# Designing a nanobody against an Acidithrix DUF5318 protein

The target is a DUF5318 domain-containing protein from Acidithrix: MERQSKIDISGVNERTVDFVLARRALLRAFGRGEVLKTEICDAQPELMRAALNLGKPKSSICPICRDTKLVSVYFAFGPKLPAHGRCLNSESEIDSILSRHIDAKVYEVEVCLNCKWNHLDRLLAPFVFGEESA

The starting nanobody, numbered sequentially rather than by an antibody scheme, is: EVQLQESGGGLVQAGGSLRLSCAASGRTVIIAFMGWFRQAPGKEREFVAEIDLNVGPTYYADSVKGRFTISRDNAKNTVYLQMNSLKPEDTAVYYCAAIRTPFSANRYWGQGTQVTVSS

Here is the predicted structure of the unmutated complex.
């Protein structure tokens, strides 16, 4: 007889919050002229380098320049990680961070390599093993 | 324009507590994270704490973990820094900051509020 460790494995490395409403509100404000392109096409040089070297292609097109497919980049934050985040370079590293660090959080960031548009897409966080039901 | 106004700084004895507030106004649709930095005389500005305004995750520098708590008041676009167990090393000007993402280049800053912790 053993604990039913298999019972919670399916949710152990995923609790997802998306930023779709915030993204929509921002883009709507941009369309109304209430937000400047320079205020939202402002990816830091480090983010642009990460997007170029480690970006994962998305199917969606940049909502600002409408000319380039977006890429995704992933950054981890947590108690034993740099305050400015650690860029993750593979899905296996993402899975490892979420499986091994109960306090880790991973942001998925979409980036346009053409105009430097950037926005958070999702926050990924691990479930605590044995914690349930969500 | 995004404008940030800090309040709550002052003089306090070591071991004491203070609560800082930062109110955001103006074009707040472009901000999604707010936080605190501090700068002691002769030192570079350093990160203290940050909160994701949409979903609530918080982030802290190692030097303040367990002593400082950042929180928000959704009704007023205000964030707070509760500072407990204050040490002389916490003496600095505390700046409120706002950004759209952790990776965006634009930064919005308040004017700063002085915190002085006497031994």
């Amino acid at each position: 007889m053993e604990r039913q460790s298999k019972i919670d494995i399916s949710g152990v490395n995923e609790r997802t919050v998306d930023f779709v409403l915030a993204r929509r509100a921002l883009l709507r404000a941009f369309g109304r002229g209430e937000v400047l392109k320079t205020e939202i096409c402002d990816a830091q040089p480090e983010l642009m380098r990460a997007a170029l070297n480690l970006g994962k292609p998305k199917s969606s097109i940049c909502p600002i320049c409408r000319d380039t497919k977006l890429v995704s980049v992933y950054f981890a934050f947590g108690p034993k990680l740099p305050a400015h985040g650690r860029c993750l370079n593979s899905e296996s590293e993402i899975d490892s961070i979420l499986s091994r660090h109960i306090d880790a959080k991973v942001y998925e960031v979409e980036v346009c390599l053409n105009c430097k548009w950037n926005h958070l897409d999702r926050l990924l966080a691990p479930f605590v093993f044995g914690e349930e039901s969500a | 324009e995004v404008q940030l106004q800090e309040s709550g700084g002052g003089l306090v004895q070591a071991g004491g507590s203070l609560r800082l507030s930062c109110a955001a106004s103006g074009r707040t649709v472009i901000i999604a994270f707010m936080g605190w930095f501090r700068q002691a005389p002769g030192k570079e500005r350093e990160f203290v704490a940050e909160i994701d305004l949409n979903v609530g995750p918080t982030y802290y520098a190692d030097s303040v973990k367990g002593r400082f708590t950042i929180s928000r008041d959704n009704a007023k676009n205000t964030v707070y820094l509760q500072m407990n167990s204050l040490k002389p090393e916490d003496t600095a000007v505390y700046y409120c900051a706002a950004i759209r993402t952790p990776f965006s280049a634009n930064r919005y800053w308040g004017q700063g509020t002085q915190v002085t912790v006497s031994s």

Every structure and every effect on binding described here is computed, not measured.

## CDR2 and CDR3 on the target's strands

The first design makes the edits N54L and Y59G in CDR2. Binder N54 only grazes target F19 and A22, while binder Y59 rests against target F77, K105 and Y107 and hydrogen-bonds to Y107.

Relative to the parent sequence, the pair greatly weakens the predicted association, and neither edit is kept. L54 settles against target F19, but G59 makes no lasting contact. Glycine leaves bare the strand surface that the tyrosine ring covered, which probably costs more than the leucine adds.

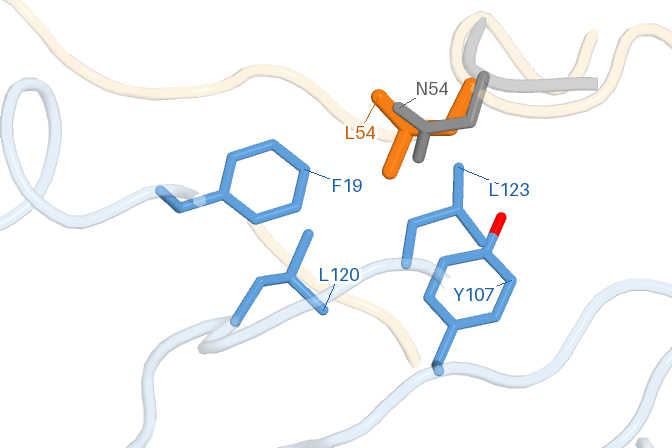
N54L near target F19, Y107, L120 and L123, with the old binder laid onto the new pose, the old side chain in gray, the new one in orange and target residues in blue. Only one of the repeated predictions is pictured each time, with dashes for its possible hydrogen bonds; a bond that most other predictions lack is treated as absent in the text.

Next come F103I and N106K in CDR3. Binder F103 sits among target L47, F75, F77, V109 and L120, and its backbone hydrogen-bonds to that of target Q44. Binder N106 hydrogen-bonds to target D42 and the backbone of T38.

Following these edits, the binder is predicted to hold the target less tightly, so the parent sequence stands. I103 lies against target E46, F75 and H84, leaving most of the hydrophobic pocket, and K106 keeps only a backbone hydrogen bond to D42. Binder S104 and A105 also lose their backbone bonds to the target. The smaller, branched isoleucine seems a poor substitute for a flat ring, though the lysine may share the blame.

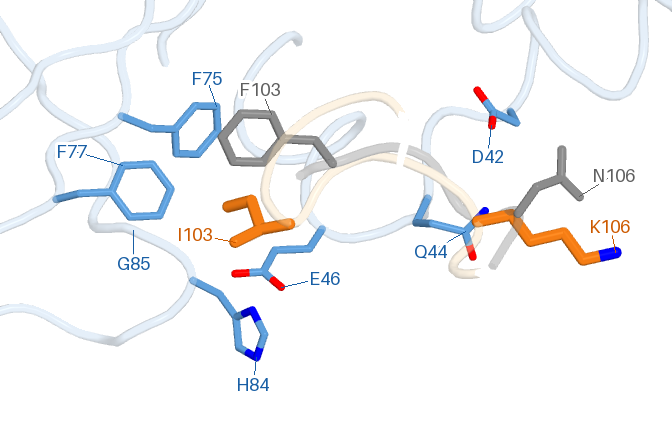
F103I and N106K with target D42, Q44, E46, F75, F77, H84 and G85.

## The acidic stretch around target E39 and D42

R27L in CDR1 is paired with R100I in CDR3. Binder R27 forms a salt bridge with target E39 and hydrogen-bonds to the backbone of E34. Binder R100 forms a salt bridge with target D42 and hydrogen-bonds to the backbones of E39, I40 and N118.

In summary, this is a large predicted setback, and it is discarded. The design cannot be placed on the target with confidence, so its contacts are unknown. Aliphatic side chains can neither balance carboxylates nor donate hydrogen bonds to carbonyls, which plausibly explains the loss.

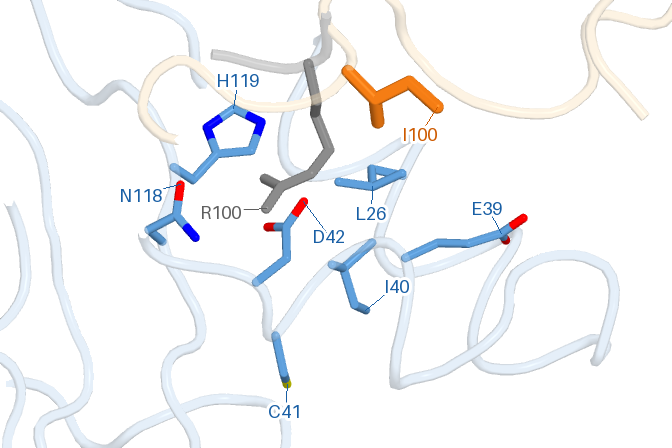
R100I, with the variant laid onto the earlier design's pose, beside target L26, E39, I40, C41, D42, N118 and H119.

Another design carries T101N and S104R in CDR3. Binder T101 hydrogen-bonds to target N118 and leans on L120, and the backbone of binder S104 hydrogen-bonds to target Q44.

The binder with these edits should bind less avidly than the parent sequence, according to the prediction, and is set aside. N101 keeps the bond to target N118 but leaves L120, while R104 reaches target E46 and H84. Binder F103 and A105 lose their backbone pairing with target Q44 and D42. The new arginine contacts apparently do not repay this disturbance of the loop.

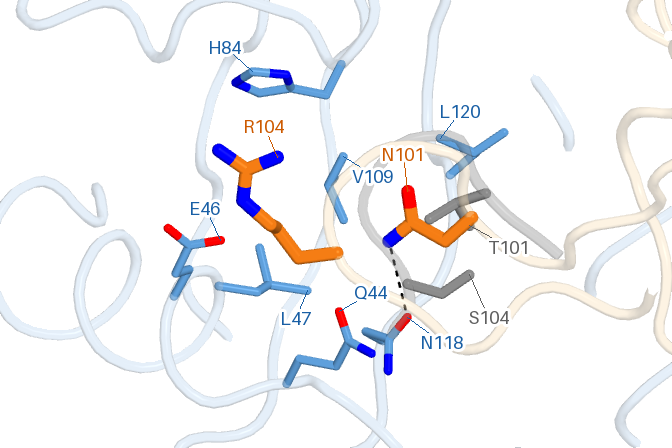
S104R and T101N, with the old binder laid onto the new pose, near target Q44, E46, L47, H84, V109, N118 and L120.

## Hydrogen bonds to target Y107 and N118

D52N in CDR2 comes with Y108D in CDR3. Binder D52 hydrogen-bonds to target Y107, and binder Y108 only brushes target E39.

Placed in the parent sequence, the edits shift predicted binding unfavorably and are dropped. N52 still bonds to target Y107, and D108 has no stable contact. The binder moves on the target, and its R27 loses both the salt bridge to E39 and the bond to E34. A new carboxylate near the acidic stretch may be unwelcome, though neutralizing D52 could also matter.

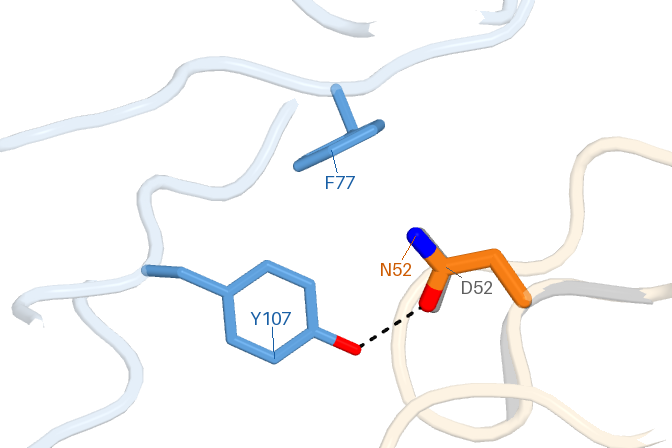
D52N beside target F77 and Y107, with the old binder laid onto the new pose.

The following design combines T101D and N106K. In the parent sequence, binder T101 contacts target N118 and L120, and binder N106 bonds to target T38 and D42.

Relative to that sequence, the modelled association is much weaker, and the edits go no further. D101 touches target L120 but loses the bond to N118, and K106 has no steady partner. In neither design containing N106K does the lysine form a salt bridge with target D42. The short amide probably suits this spot better than a long, positively charged side chain.

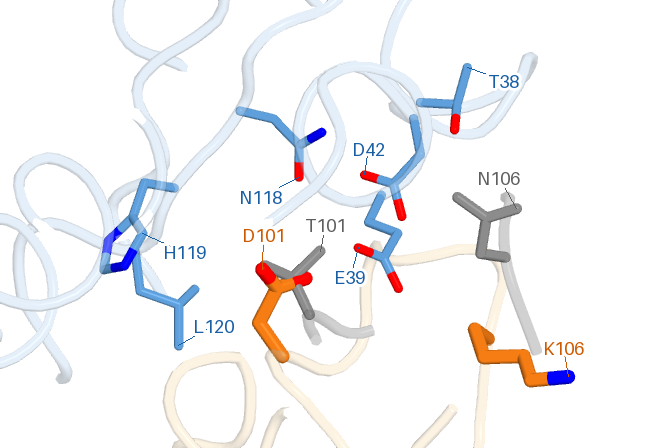
T101D and N106K with target T38, E39, D42, N118, H119 and L120.

## The hydrophobic surface around target F77

P57I in CDR2 accompanies F103Y in CDR3. Binder P57 lies against target K105 and L123, and binder F103 fills the pocket lined by target L47, F75, F77, V109 and L120.

Following this pair, the binder is expected to bind less tightly, and the parent sequence is retained. The pose shifts, and I57 meets target G78 instead. Y103 gains a hydrogen bond to the backbone of target H84 but loses F77, V109 and L120. The hydroxyl may draw the ring out of place, or the loss of the rigid proline may reposition the binder.

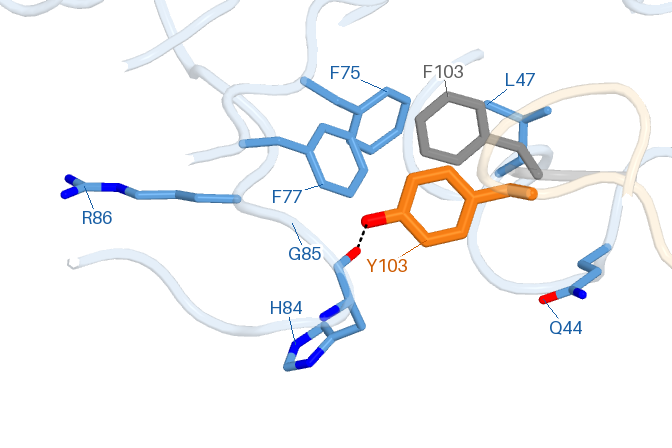
F103Y with target Q44, L47, F75, F77, H84, G85 and R86.

T58I in CDR2 is tried with I99Q in CDR3. Neither binder T58 nor binder I99 has a consistent target contact.

The computed result is an improvement, and this design becomes the parent sequence. I58 packs against target Y107, while Q99 just grazes target Q44. Binder Y59 loses touch with target K105, and binder N106 gives up its backbone bond to D42. Extra nonpolar contact with the tyrosine ring is a plausible source of the gain, but the edits are not tested separately.

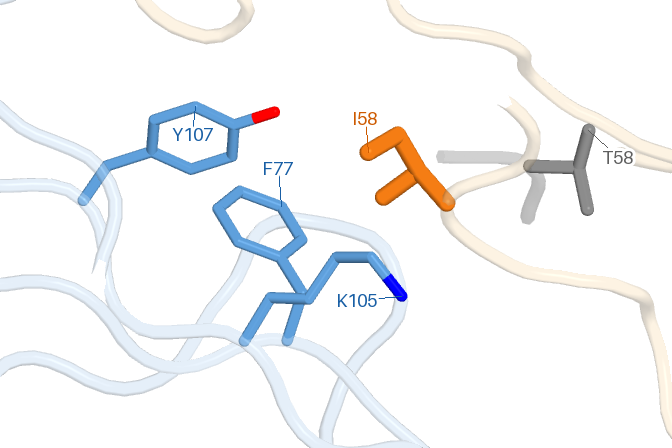
T58I beside target F77, K105 and Y107.

## CDR1 and the edges of the interface

A32G in CDR1 joins V55T in CDR2. Binder A32 makes no steady contact, and binder V55 now rests on target V17 and L123.

The binder with these edits is predicted to bind more avidly than the parent sequence, and replaces it. G32 also stays clear of the target. T55 keeps V17 and L123 and adds F19, while binder P57 and Y59 regain target K105. Threonine is close to valine in shape but more polar, which may suit this edge. Glycine could also help the loops settle, so the credit cannot be divided.

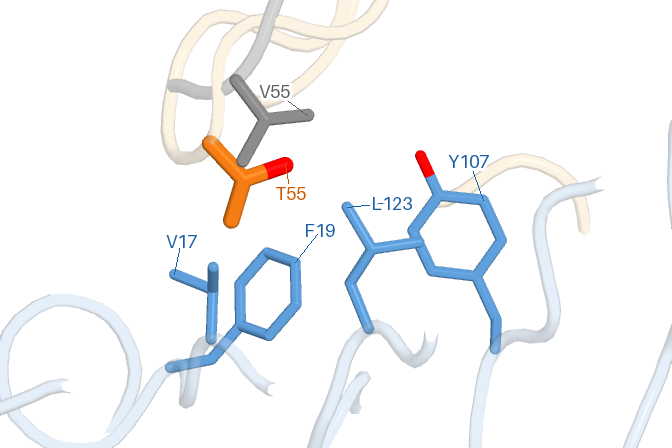
V55T with target V17, F19, Y107 and L123.

The next edits are I30L in CDR1 and Q99K in CDR3. Binder I30 packs against target V35 and E39, and binder Q99 lightly touches target Q44.

Placed in the parent sequence, they shift predicted binding favorably, and both are carried forward. L30 has the same partners as the isoleucine, and K99 has no persistent contact. Binder V29 gains target L26, and the backbones of binder A105 and N106 gain hydrogen bonds to D42, although binder R100 loses its bond to E39 and F103 leaves L120. The edited residues' own contacts do not explain the gain. Added positive charge near an acidic surface may help.

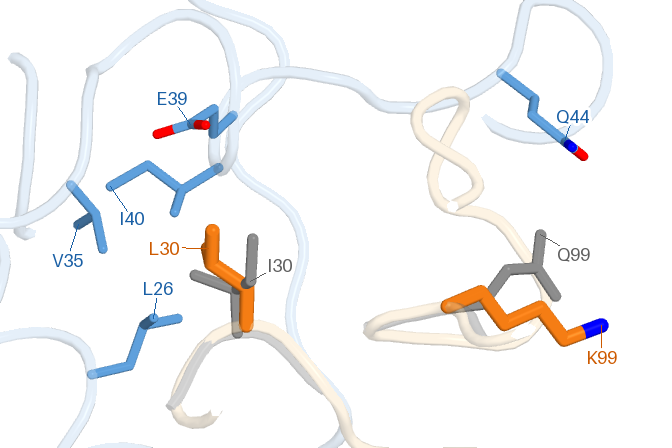
I30L and Q99K with target L26, V35, E39, I40 and Q44.

R27P in CDR1 is combined with T55I in CDR2. Binder R27 bonds to target E34 and E39, and binder T55 lies against target V17, F19 and L123.

Relative to the parent sequence, the pair weakens the predicted association and is not adopted. P27 only skims target E34 and V35, with no salt bridge. I55 trades V17 and F19 for target K105 while keeping L123. Binder P57 loses both of those latter partners, and binder Y59 loses its bond to target Y107. The missing charge and the bulkier side chain at 55 could each contribute.

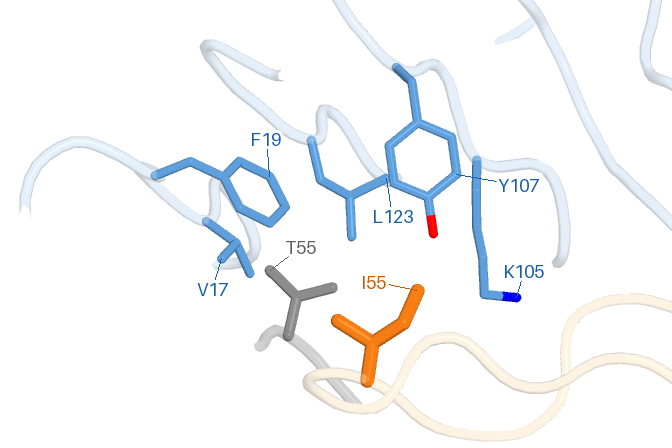
T55I with target V17, F19, K105, Y107 and L123.

## The flanks of target Y107 and the D42 loop

D52Y in CDR2 is paired with A105R in CDR3. Binder D52 touches and hydrogen-bonds to target Y107, and binder A105 sits against target D42, held by backbone hydrogen bonds.

Following these edits, the binder is predicted to bind far less tightly, so the parent sequence is unchanged. Y52 leaves Y107 for target F19, and binder N54 and T55 both lose F19, suggesting that the ring crowds them out. R105 keeps the backbone pairing with D42 and touches target P45, but forms no salt bridge.

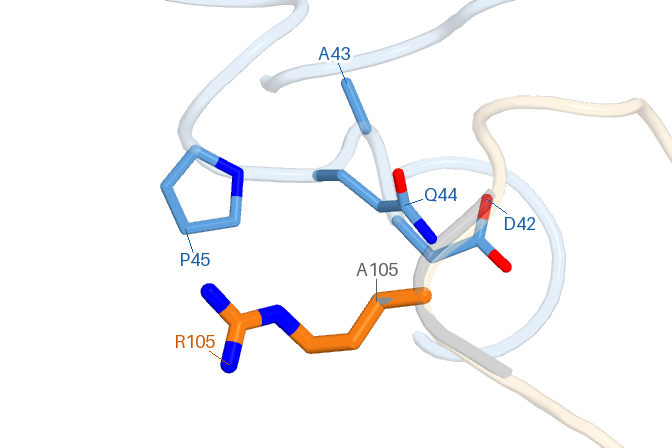
A105R with target D42, A43, Q44 and P45.

V29L in CDR1 comes with R100F in CDR3. Binder V29 packs against target A25 and L26. Binder R100 lies along target L26 and I40, bonds to the backbones of I40 and N118, and pairs with D42.

The prediction amounts to a severe setback, and the design is abandoned. No reliable pose emerges. Both designs that replace R100 with a nonpolar residue end this way, which suggests that its charge and hydrogen bonds anchor the complex, although each also alters CDR1.

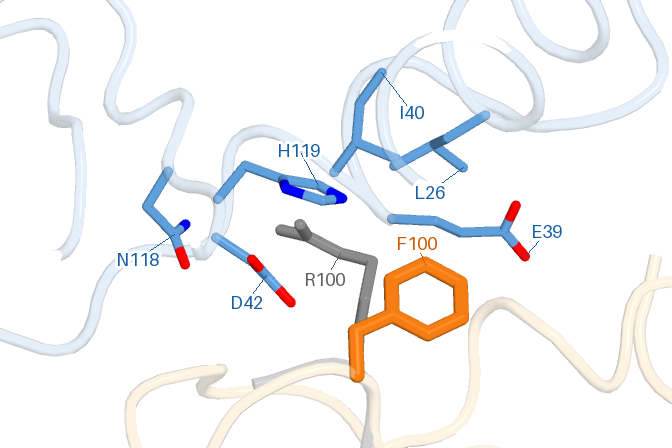
R100F beside target L26, E39, I40, D42, N118 and H119.

## Aromatic rings against the target's strands

D52F in CDR2 accompanies F103W in CDR3. Binder D52 bonds to target Y107, and binder F103 contacts target L47, F75, F77 and V109.

The binder with this pair is expected to bind less avidly than the parent sequence, which stays in place. W103 keeps the pocket contacts and adds target L120 and a hydrogen bond to the backbone of H84. F52 leaves Y107 for target F19 and L120, and binder T55 loses all its partners. The resemblance to D52Y points to bulk at 52 as the likelier problem, leaving the value of the tryptophan open.

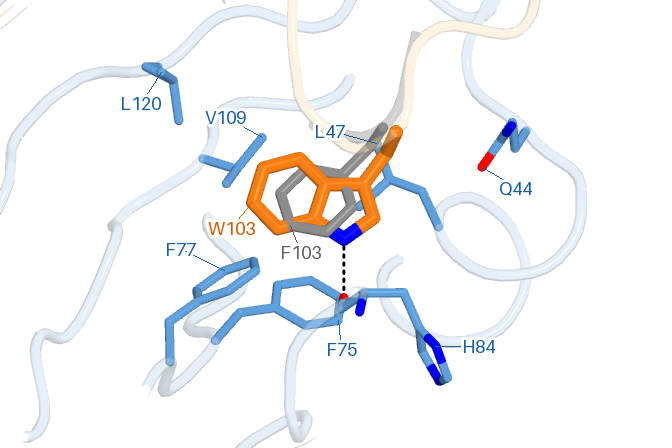
F103W with target Q44, L47, F75, F77, H84, V109 and L120.

L30D in CDR1 is tried with Y59F in CDR2. Binder L30 rests on target V35 and E39, and binder Y59 hydrogen-bonds to target Y107.

Placed in the parent sequence, the edits shift modelled binding unfavorably and are not kept. D30 brings a negative charge close to target E39. F59 packs against target F77, K105 and Y107 but has no hydroxyl to form the bond. Charge repulsion and the lost hydrogen bond are both plausible causes.

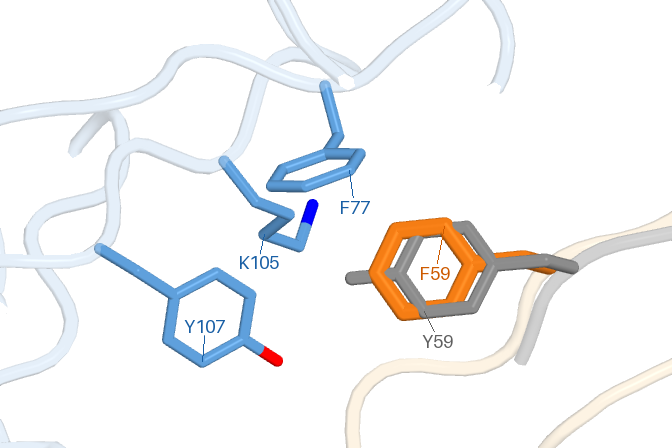
Y59F with target F77, K105 and Y107.

## What the target wants from a binder

The best design carries I30L, A32G, V55T, T58I and I99K, the last reached through glutamine. It has a confidently modelled interface and is predicted to bind far better than the starting nanobody.

Its sequence is: EVQLQESGGGLVQAGGSLRLSCAASGRTVLIGFMGWFRQAPGKEREFVAEIDLNTGPIYYADSVKGRFTISRDNAKNTVYLQMNSLKPEDTAVYYCAAKRTPFSANRYWGQGTQVTVSS

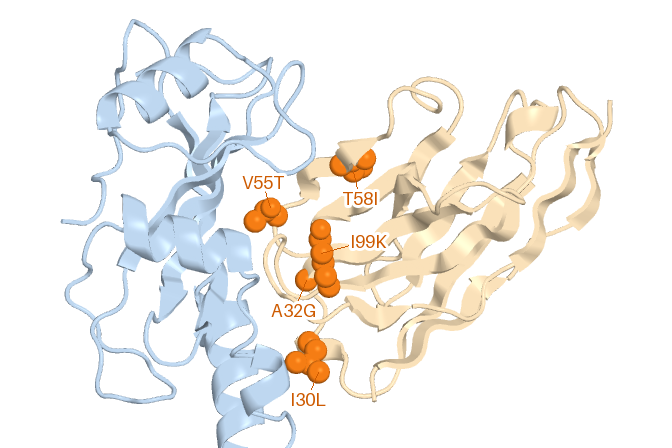
The whole final complex, with the target in pale blue, the binder in pale orange and the side chains that differ from the start as orange spheres.

The predictions favor a binder that meets the target's acidic stretch with arginines, R100 at target D42 and R27 at target E39. They also favor a CDR3 whose backbone follows the target loop from D42 to Q44, with small residues at 104 and 105, asparagine at 106, and threonine at 101 to reach target N118 and L120. The pocket of target L47, F75, F77 and V109 suits an aromatic ring at binder position 103, with phenylalanine the best supported.

Around target Y107, the models prefer the hydrogen-bonding D52 and Y59, beside P57 and I58. A compact threonine at 55 fits target V17, F19 and L123, and aliphatic residues at 29 and 30 cover target A25, L26 and V35.

The predictions argue against removing either arginine, placing acids near target E39, putting large rings at binder position 52, or introducing long basic side chains at 104 to 106. All the predicted gains come from edits at peripheral positions that leave the main anchors in place. Because the edits come in pairs, each single-position preference remains an inference.